Fitting a minibinder to an isomerase from Streptomyces termitum

The surface this binder covers is helical, with alanines and leucines forming a nonpolar patch and charged side chains close by. It belongs to an isomerase from Streptomyces termitum, or possibly one domain of it. All structures and effects here are computed by comparing modelled interfaces, and none is measured.

Target sequence: MPQIAVDHSAPLDRRGFALALHALLAEATGVPAAACTTRFRRVEEAFTGTGTAERAVAHVDIVLRYGRHDDAKRRISKAVLALLRGHLAPPGDARLSVEIRDFENSYVEG

Starting binder, 65 residues: SDPAEFARLSRRLESAESRHERLARTAFLGMLLEEHAERYRSGGFSPEEREAFERARRLHEEATA

Folding the sequences together gives this model.
Amino acid sequence: MPQIAVDHSAPLDRRGFALALHALLAEATGVPAAACTTRFRRVEEAFTGTGTAERAVAHVDIVLRYGRHDDAKRRISKAVLALLRGHLAPPGDARLSVEIRDFENSYVEG
Amino acid sequence: SDPAEFARLSRRLESAESRHERLARTAFLGMLLEEHAERYRSGGFSPEEREAFERARRLHEEATA
Repeated sequence: MPQIAVDHSAPLDRRGFALALHALLAEATGVPAAACTTRFRRVEEAFTGTGTAERAVAHVDIVLRYGRHDDAKRRISKAVLALLRGHLAPPGDARLSVEIRDFENSYVEG
Repeated sequence: SDPAEFARLSRRLESAESRHERLARTAFLGMLLEEHAERYRSGGFSPEEREAFERARRLHEEATA
């Protein structure tokens, strides 16, 4: 079952993003959208690179069942990045990132 | 094959029933178009593949308008 965490300080249409993300993952992986869980976590402060000013961020961490090639995961990540940028509310200059990881064998649900 | 995938994704985008489905399918089609853009430009497509890519690109442009 896909598990998604979003860490962000950038203003984000959370519900709109989660619904679209679950539909995207269903399109890309065949896993039903109903099987996806997205959690949002607020980032209080973020600094990037050598900048002295705080910069808004949003990072999406997606964990899926193993078995996909890296190229396939990279394709999905690029699509999620585009979707994330489209859900900034308001639009803005934020540093965005997406990663897809595989579940460890210890993963269980209840 | 690539022509069948572009055609299938184009049909799925056209059949989207909700805003969220449309946005998701638009994003996925856009990513696939970008992935194959160099092969398209360099003449690496058959005529059938080229036509499917071009139709999908037009659909994606319309969806992002």

At the outset, the binder's second helix lays His20, Ala24, Phe28 and Met31 along the target. Binder Arg12 and Arg25 form salt bridges with target Glu27, and binder Glu35 forms one with target Arg75. Mutations always refer to the binder, and each variant is compared with the parent, the best design so far.

1. Would Ala27Ile hurt the binder's grip on the target? Prediction: No, binding should hold steady. Alanine in the second helix only grazes target Ala79 and Leu83, whereas isoleucine packs against both. Binder Arg12 and Ala24 lose some packing, however, which may offset the gain. The starting design remains the parent.

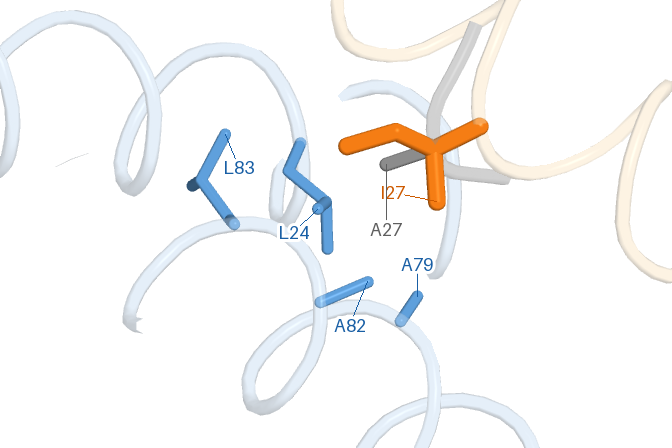
Ala27Ile near target Leu24, Ala79, Ala82 and Leu83, with the old side chain gray, the new one orange and target residues blue. Throughout, dashed lines are the polar contacts of just the one model drawn; the discussion ignores those that don't recur across predictions.

2. Does Glu35Tyr show enhanced affinity over the parent? Prediction: No, comparable. Tyrosine gives up the salt bridge to target Arg75 but still lies against that residue. Aromatic rings pair well with arginine, which may compensate. The parent is unchanged.

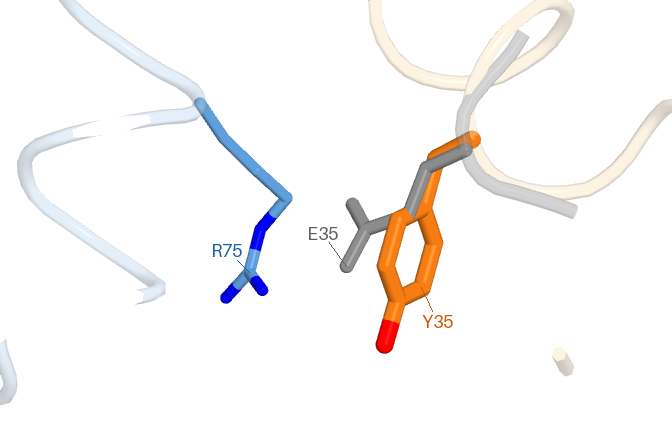
Glu35Tyr beside target Arg75.

3. Does Arg12Tyr + Arg25Lys + Ala27Phe + Glu35Gln represent an improvement in binding? Prediction: No, a large regression, with no reliable placement of the binder. The mutations alter both starting partners of target Glu27, remove the charge facing target Arg75 and put a ring near target Ala79 and Leu83. Lost attraction or crowding could be responsible, and the set is discarded.

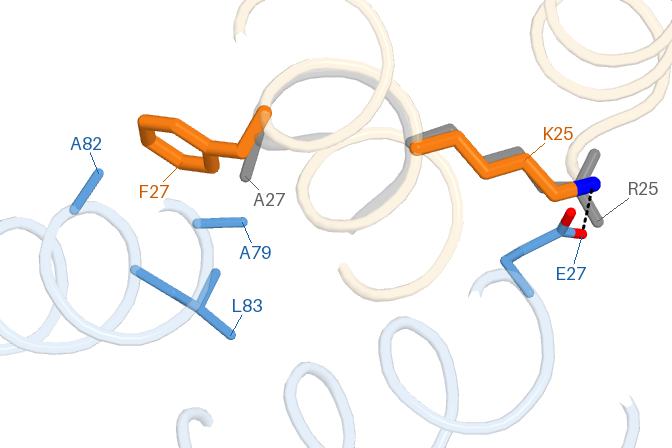
Ala27Phe and Arg25Lys with target Glu27, Ala79, Ala82 and Leu83.

4. Will the target be bound less tightly after His20Ala? Prediction: No, more tightly. Histidine rests on target Gly16, Leu19 and Ala20, while alanine keeps only Leu19. Further along the helix, binder Phe28 trades target Leu24 and Glu27 for Ile76, and binder Met31 reaches target Lys78. Removing a bulky polar ring may let the helix settle better. This variant becomes the parent.

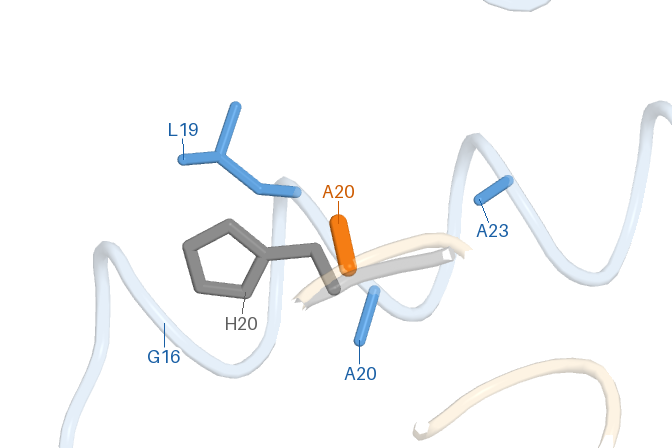
His20Ala with target Gly16, Leu19, Ala20 and Ala23.

5. Is Ala24Gly + Phe28Tyr likely to hurt the interaction? Prediction: No, it should actually help. Alanine packs against target Ala23 and Leu24, which glycine only brushes. The ring at 28 keeps target Ala28 and exchanges Ile76 and Ala79 for Glu27. Losing a methyl group might permit a closer approach, though neither mutation can be credited alone. Both are carried forward.

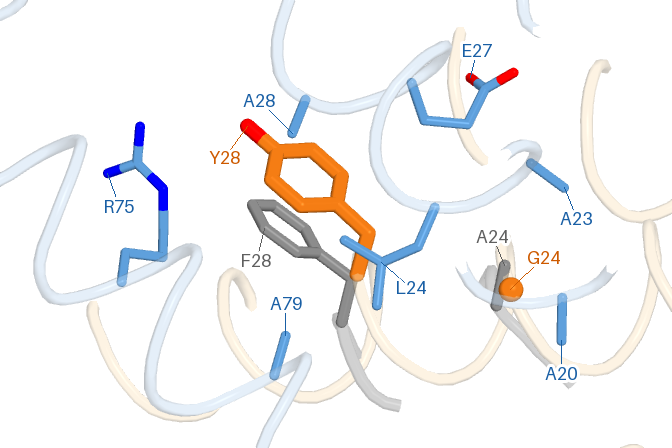
Phe28Tyr and Ala24Gly with target Ala20, Ala23, Leu24, Glu27, Ala28, Arg75 and Ala79.

6. How would you describe the impact of Arg8Gln on binding? Prediction: Negative, most likely. In this parent, Arg8 reaches from the first helix to form a salt bridge with target Glu27. Shorter, uncharged glutamine finds no lasting contact, suggesting that the charge pair matters. Arginine stays.

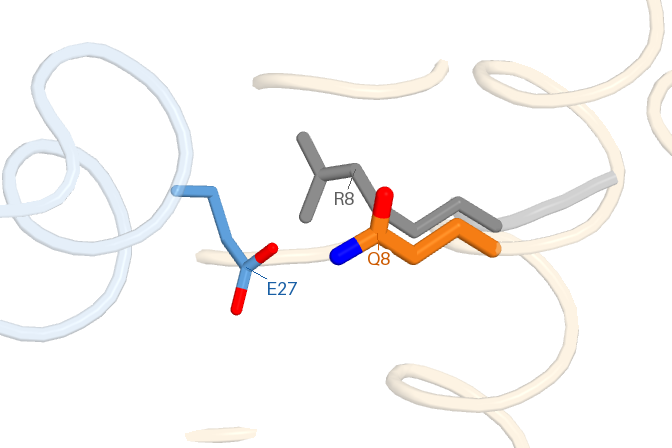
Arg8Gln beside target Glu27.

7. Would Gly24Val hurt the binder's grip? Prediction: Yes, it would greatly weaken binding, leaving no dependable bound structure. Glycine sits lightly against target Ala20, Ala23 and Leu24. Alanine fitted here earlier, but branched valine probably needs more room than the helices leave. Glycine is retained.

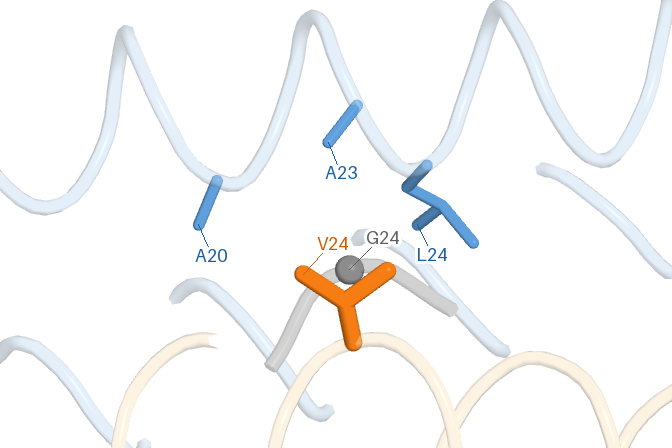
Gly24Val with target Ala20, Ala23 and Leu24.

8. Does Glu21Trp + Gly24Gln + Tyr28Met + Met31Gln show enhanced affinity? Prediction: No, sharply diminished, and the binder's position becomes uncertain. In the parent, Glu21 skims target Ala23, Tyr28 covers target Glu27 and Ala28, and Met31 lies on target Arg75, Lys78 and Ala79. Given the valine result, crowding at 24 is a plausible cause, but the other mutations may contribute. None is kept.

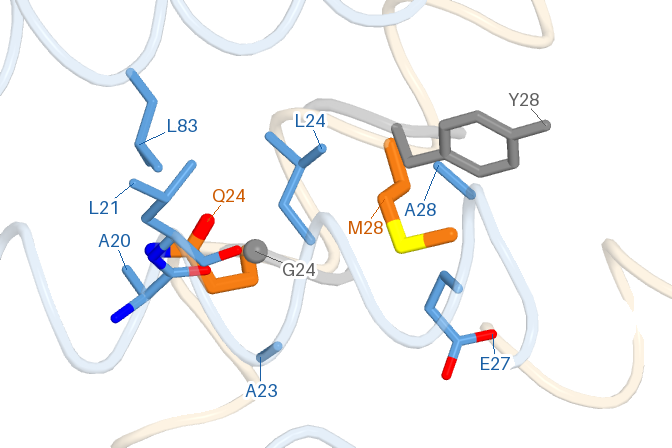
Tyr28Met and Gly24Gln, laid onto the parent's pose, with target Ala20, Leu21, Ala23, Leu24, Glu27, Ala28 and Leu83.

9. Does Met31Ile represent an improvement in binding? Prediction: Yes, an improvement. Both side chains pack against target Arg75, Lys78 and Ala79, so the contacts do not explain the gain. A shorter, less flexible nonpolar group may simply fit more easily. Ile31 joins the parent.

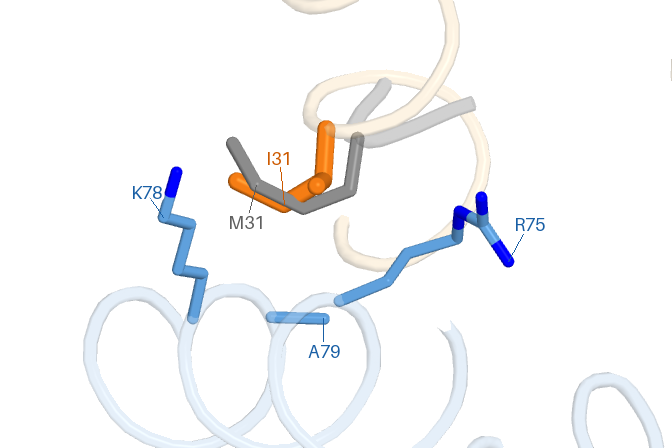
Met31Ile with target Arg75, Lys78 and Ala79.

10. Will the target be bound less tightly after Glu35Trp? Prediction: No, about equally tightly. Tryptophan replaces the salt bridge with packing on target Asp71 and Arg75, while binder Tyr28 and Leu32 lose touch with Arg75. As with tyrosine, a ring seems an even trade for the charge. The parent stands.

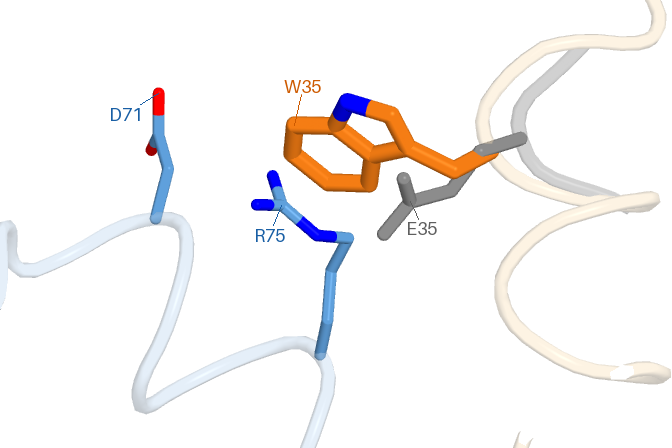
Glu35Trp with target Asp71 and Arg75.

11. Is Gly24Val likely to hurt the interaction now that the parent carries Ile31? Prediction: Yes, it likely hurts badly, and again no trustworthy complex emerges. Glycine here lies just within reach of target Ala20, Leu24 and Leu83. The gap apparently remains too narrow for valine, so glycine stays.

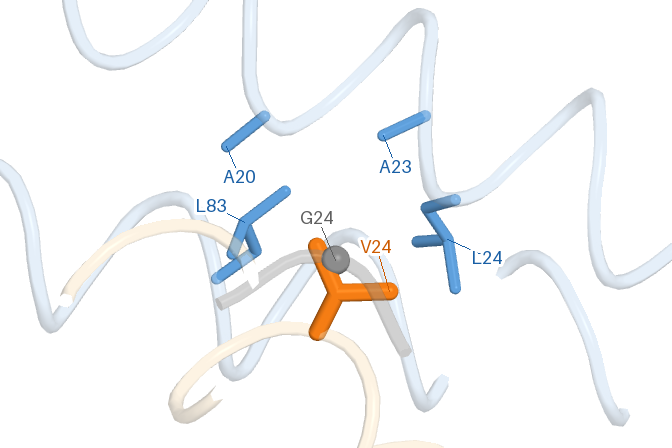
Gly24Val with target Ala20, Ala23, Leu24 and Leu83.

12. How would you describe the impact of Glu21Pro + Leu23Pro? Prediction: Strongly negative, most likely, with no convincing docked arrangement. Glu21 only grazes target Ala23, and Leu23 grazes target Ala20, Leu83 and His87, so little side-chain contact is at stake. Proline lacks the backbone hydrogen that a helix needs for hydrogen bonding, and the pair probably distorts the binding helix. Both are dropped.

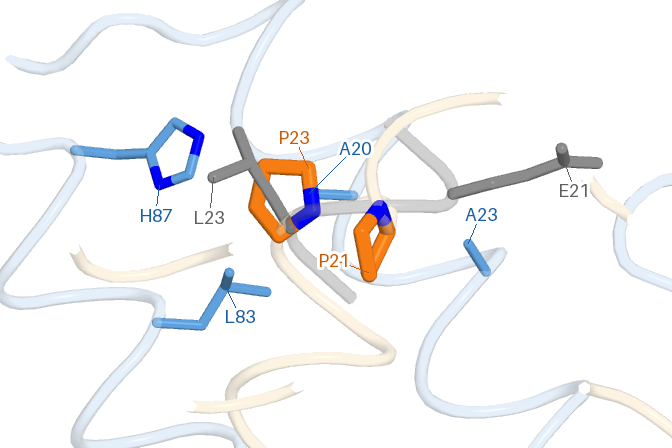
Leu23Pro and Glu21Pro with target Ala20, Ala23, Leu83 and His87.

13. Would Arg8Lys + Leu23Ser + Leu32Asp + Glu35Asp hurt the binder's grip? Prediction: Yes, it would weaken binding severely, leaving the placement unresolved. The charges facing target Glu27 and Arg75 survive on shorter side chains, but the leucines near target Leu83 and Arg75 turn polar. Serine and aspartate also favor helices less than leucine does. The causes cannot be separated, and the parent is kept.

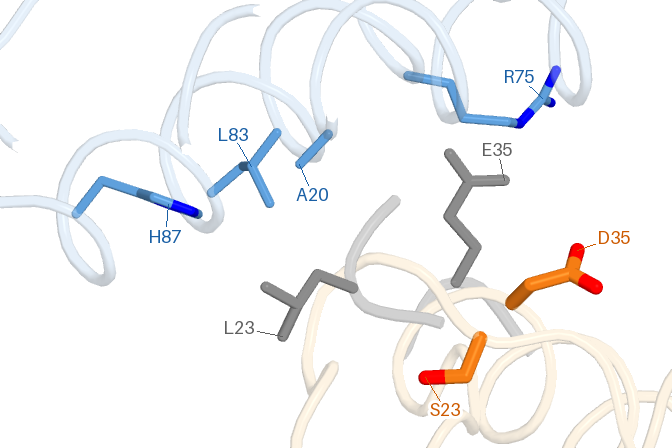
Leu23Ser and Glu35Asp, laid onto the parent's pose, with target Ala20, Arg75, Leu83 and His87.

14. Does Gly24Lys show enhanced affinity? Prediction: No, greatly diminished, with no credible bound position. Lysine would have to fit a long, charged side chain into glycine's small space beside target Ala20, Leu24 and Leu83. Since nonpolar valine also fares badly, size is the likelier shared problem. Glycine remains.

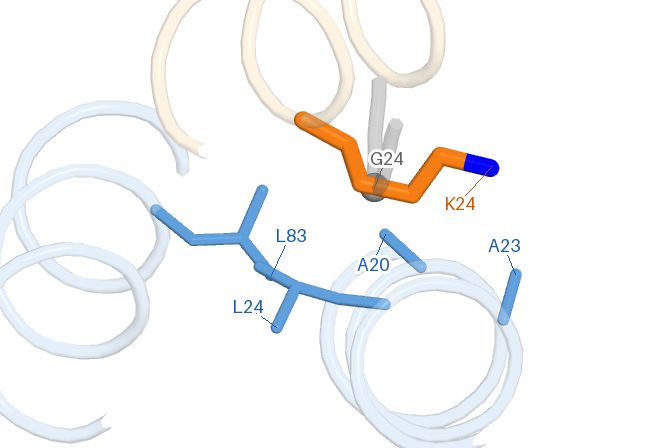
Gly24Lys with target Ala20, Ala23, Leu24 and Leu83.

15. Does Tyr28Leu represent an improvement in binding? Prediction: Yes, an improvement. Tyrosine in this parent lies on target Ala28 and Arg75, whereas leucine nestles among target Leu24, Glu27, Ala28 and Ala79. Binder Leu23 and Ala27 also settle against target Ala20 and Ala79, though some packing on target Leu83 and Arg75 is lost. A compact aliphatic group seems to suit this largely nonpolar hollow. Leu28 is carried forward.

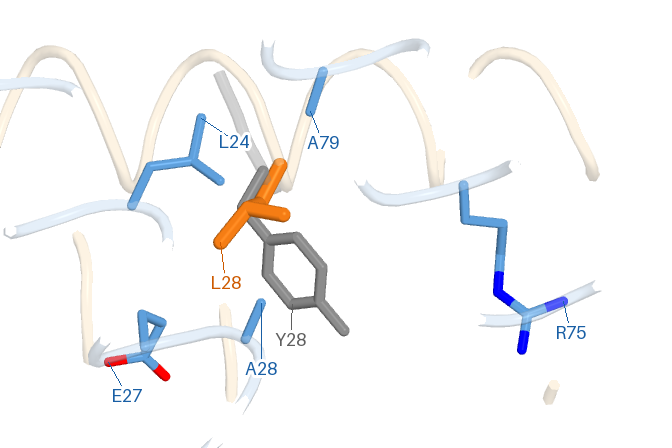
Tyr28Leu with target Leu24, Glu27, Ala28, Arg75 and Ala79.

16. Will the target be bound less tightly after Ser10Thr + Leu23Glu? Prediction: No, about equally tightly. Position 10, in the first helix, stays clear of the target. Glutamate at 23 exchanges packing on target Ala20 for a hydrogen bond to target His87, and binder Ala27 regains target Leu83. This spot appears to accept a polar group, but the parent is unchanged.

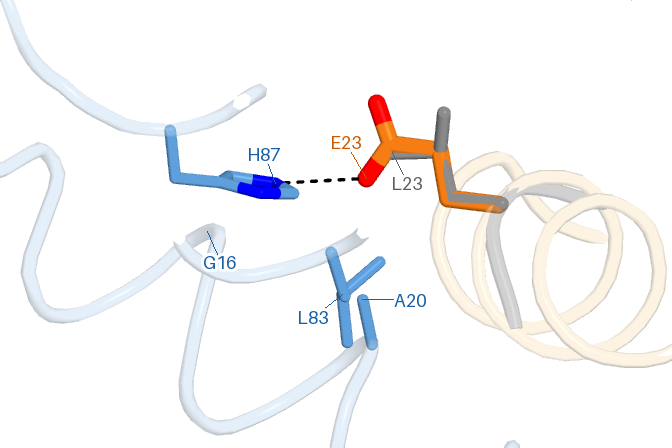
Leu23Glu with target Gly16, Ala20, Leu83 and His87.

17. Is Asp2Val + Ala7Arg + Ile31Ala + Gly44Ser likely to hurt the interaction? Prediction: No, it should actually help. Positions 2 and 7 in the first helix and 44 in a loop make no lasting target contact before or after. Alanine at 31 keeps target Lys78 and Ala79 but releases Arg75, which gains a salt bridge to binder Glu5 and loses its packing with binder Glu35. Binder Ala27 also packs on target Leu83. The smaller residue may free Arg75 to move, although indirect effects of the other mutations are possible. All are adopted.

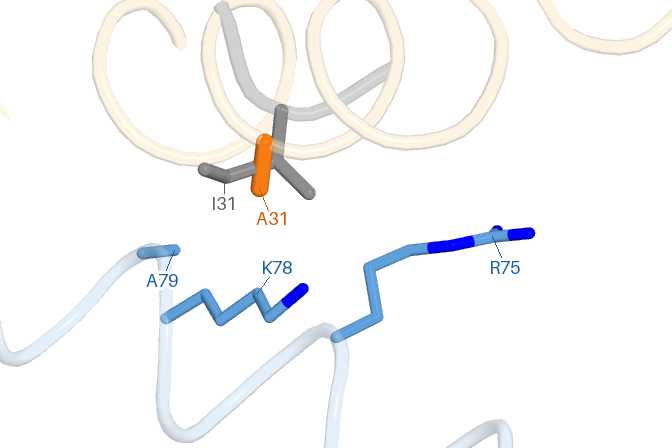
Ile31Ala with target Arg75, Lys78 and Ala79.

18. How would you describe the impact of Leu28Arg + Glu35Phe? Prediction: Strongly negative, most likely, and the binder cannot be placed reliably. Arginine puts a charge where leucine packs among target Leu24, Glu27, Ala28 and Ala79, while phenylalanine removes a salt bridge to target Arg75. Earlier parents tolerated rings at 35, making arginine the stronger suspect, though it is not tested alone. Neither is kept.

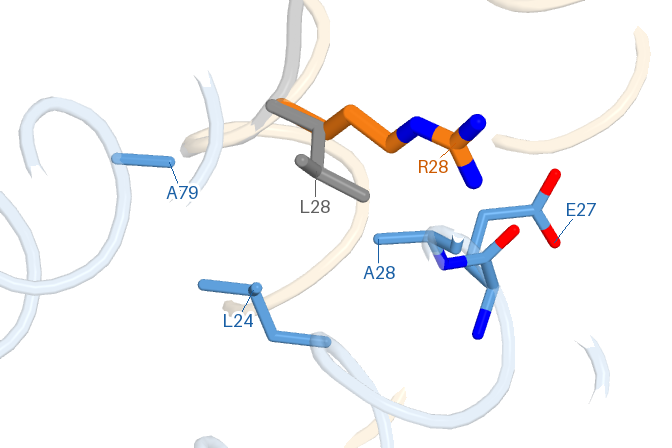
Leu28Arg, laid onto the parent's pose, with target Leu24, Glu27, Ala28 and Ala79.

19. Would Glu5Tyr hurt the binder's grip? Prediction: No, binding should hold steady. Tyrosine loses the salt bridge and only brushes target Arg75. Binder Leu28, Ala31 and Leu32 now pack against that arginine, perhaps compensating, while Leu28 leaves target Leu24 and Ala79. Glutamate is retained.

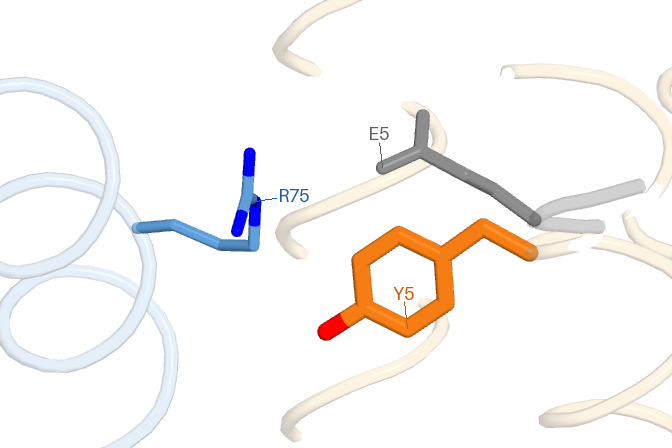
Glu5Tyr beside target Arg75.

The best design overall is variant 17, which differs from the start by Asp2Val + Ala7Arg + His20Ala + Ala24Gly + Phe28Leu + Met31Ala + Gly44Ser. It is predicted to bind far better than the starting design, with a confidently modelled interface.

Final binder: SVPAEFRRLSRRLESAESRAERLGRTALLGALLEEHAERYRSGSFSPEEREAFERARRLHEEATA

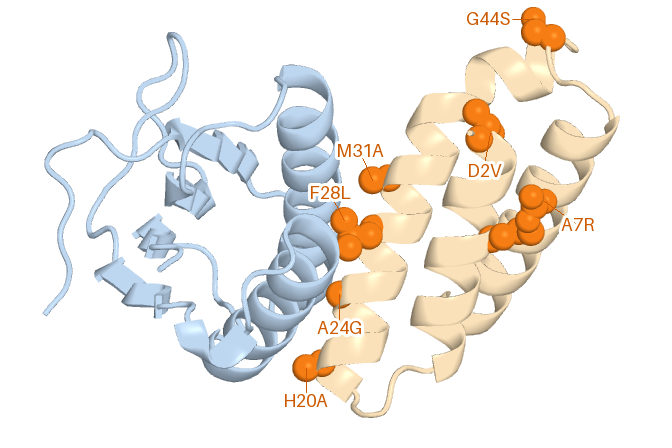
The whole final complex, with the target pale blue, the binder pale orange and side chains that differ from the start as orange spheres.

The predictions favor an intact second helix that presents small or compact nonpolar residues to this target. They prefer alanine at binder position 20, against target Leu19, and leucine at 28, among target Leu24, Glu27, Ala28 and Ala79. Position 24 needs a very small residue, with glycine in the best design. At 31, over target Lys78 and Ala79, isoleucine does better than methionine, and alanine belongs to the best combination.

Around this core, the modelled interface pairs opposite charges. Binder Arg8, Arg12 and Arg25 converge on target Glu27, with Leu9 packing alongside, and the evidence for keeping the charge is clearest at 8. Binder Glu5 and Glu35 engage target Arg75, but each can give way to an aromatic residue with little predicted change. Positions 23 and 27 also allow some latitude, accepting glutamate and isoleucine respectively.

Above all, the predictions argue against anything larger than alanine at 24. They also discourage a neutral residue in place of Arg8 and, on the less direct evidence of combined mutations, prolines in the binding helix or a charge at 28.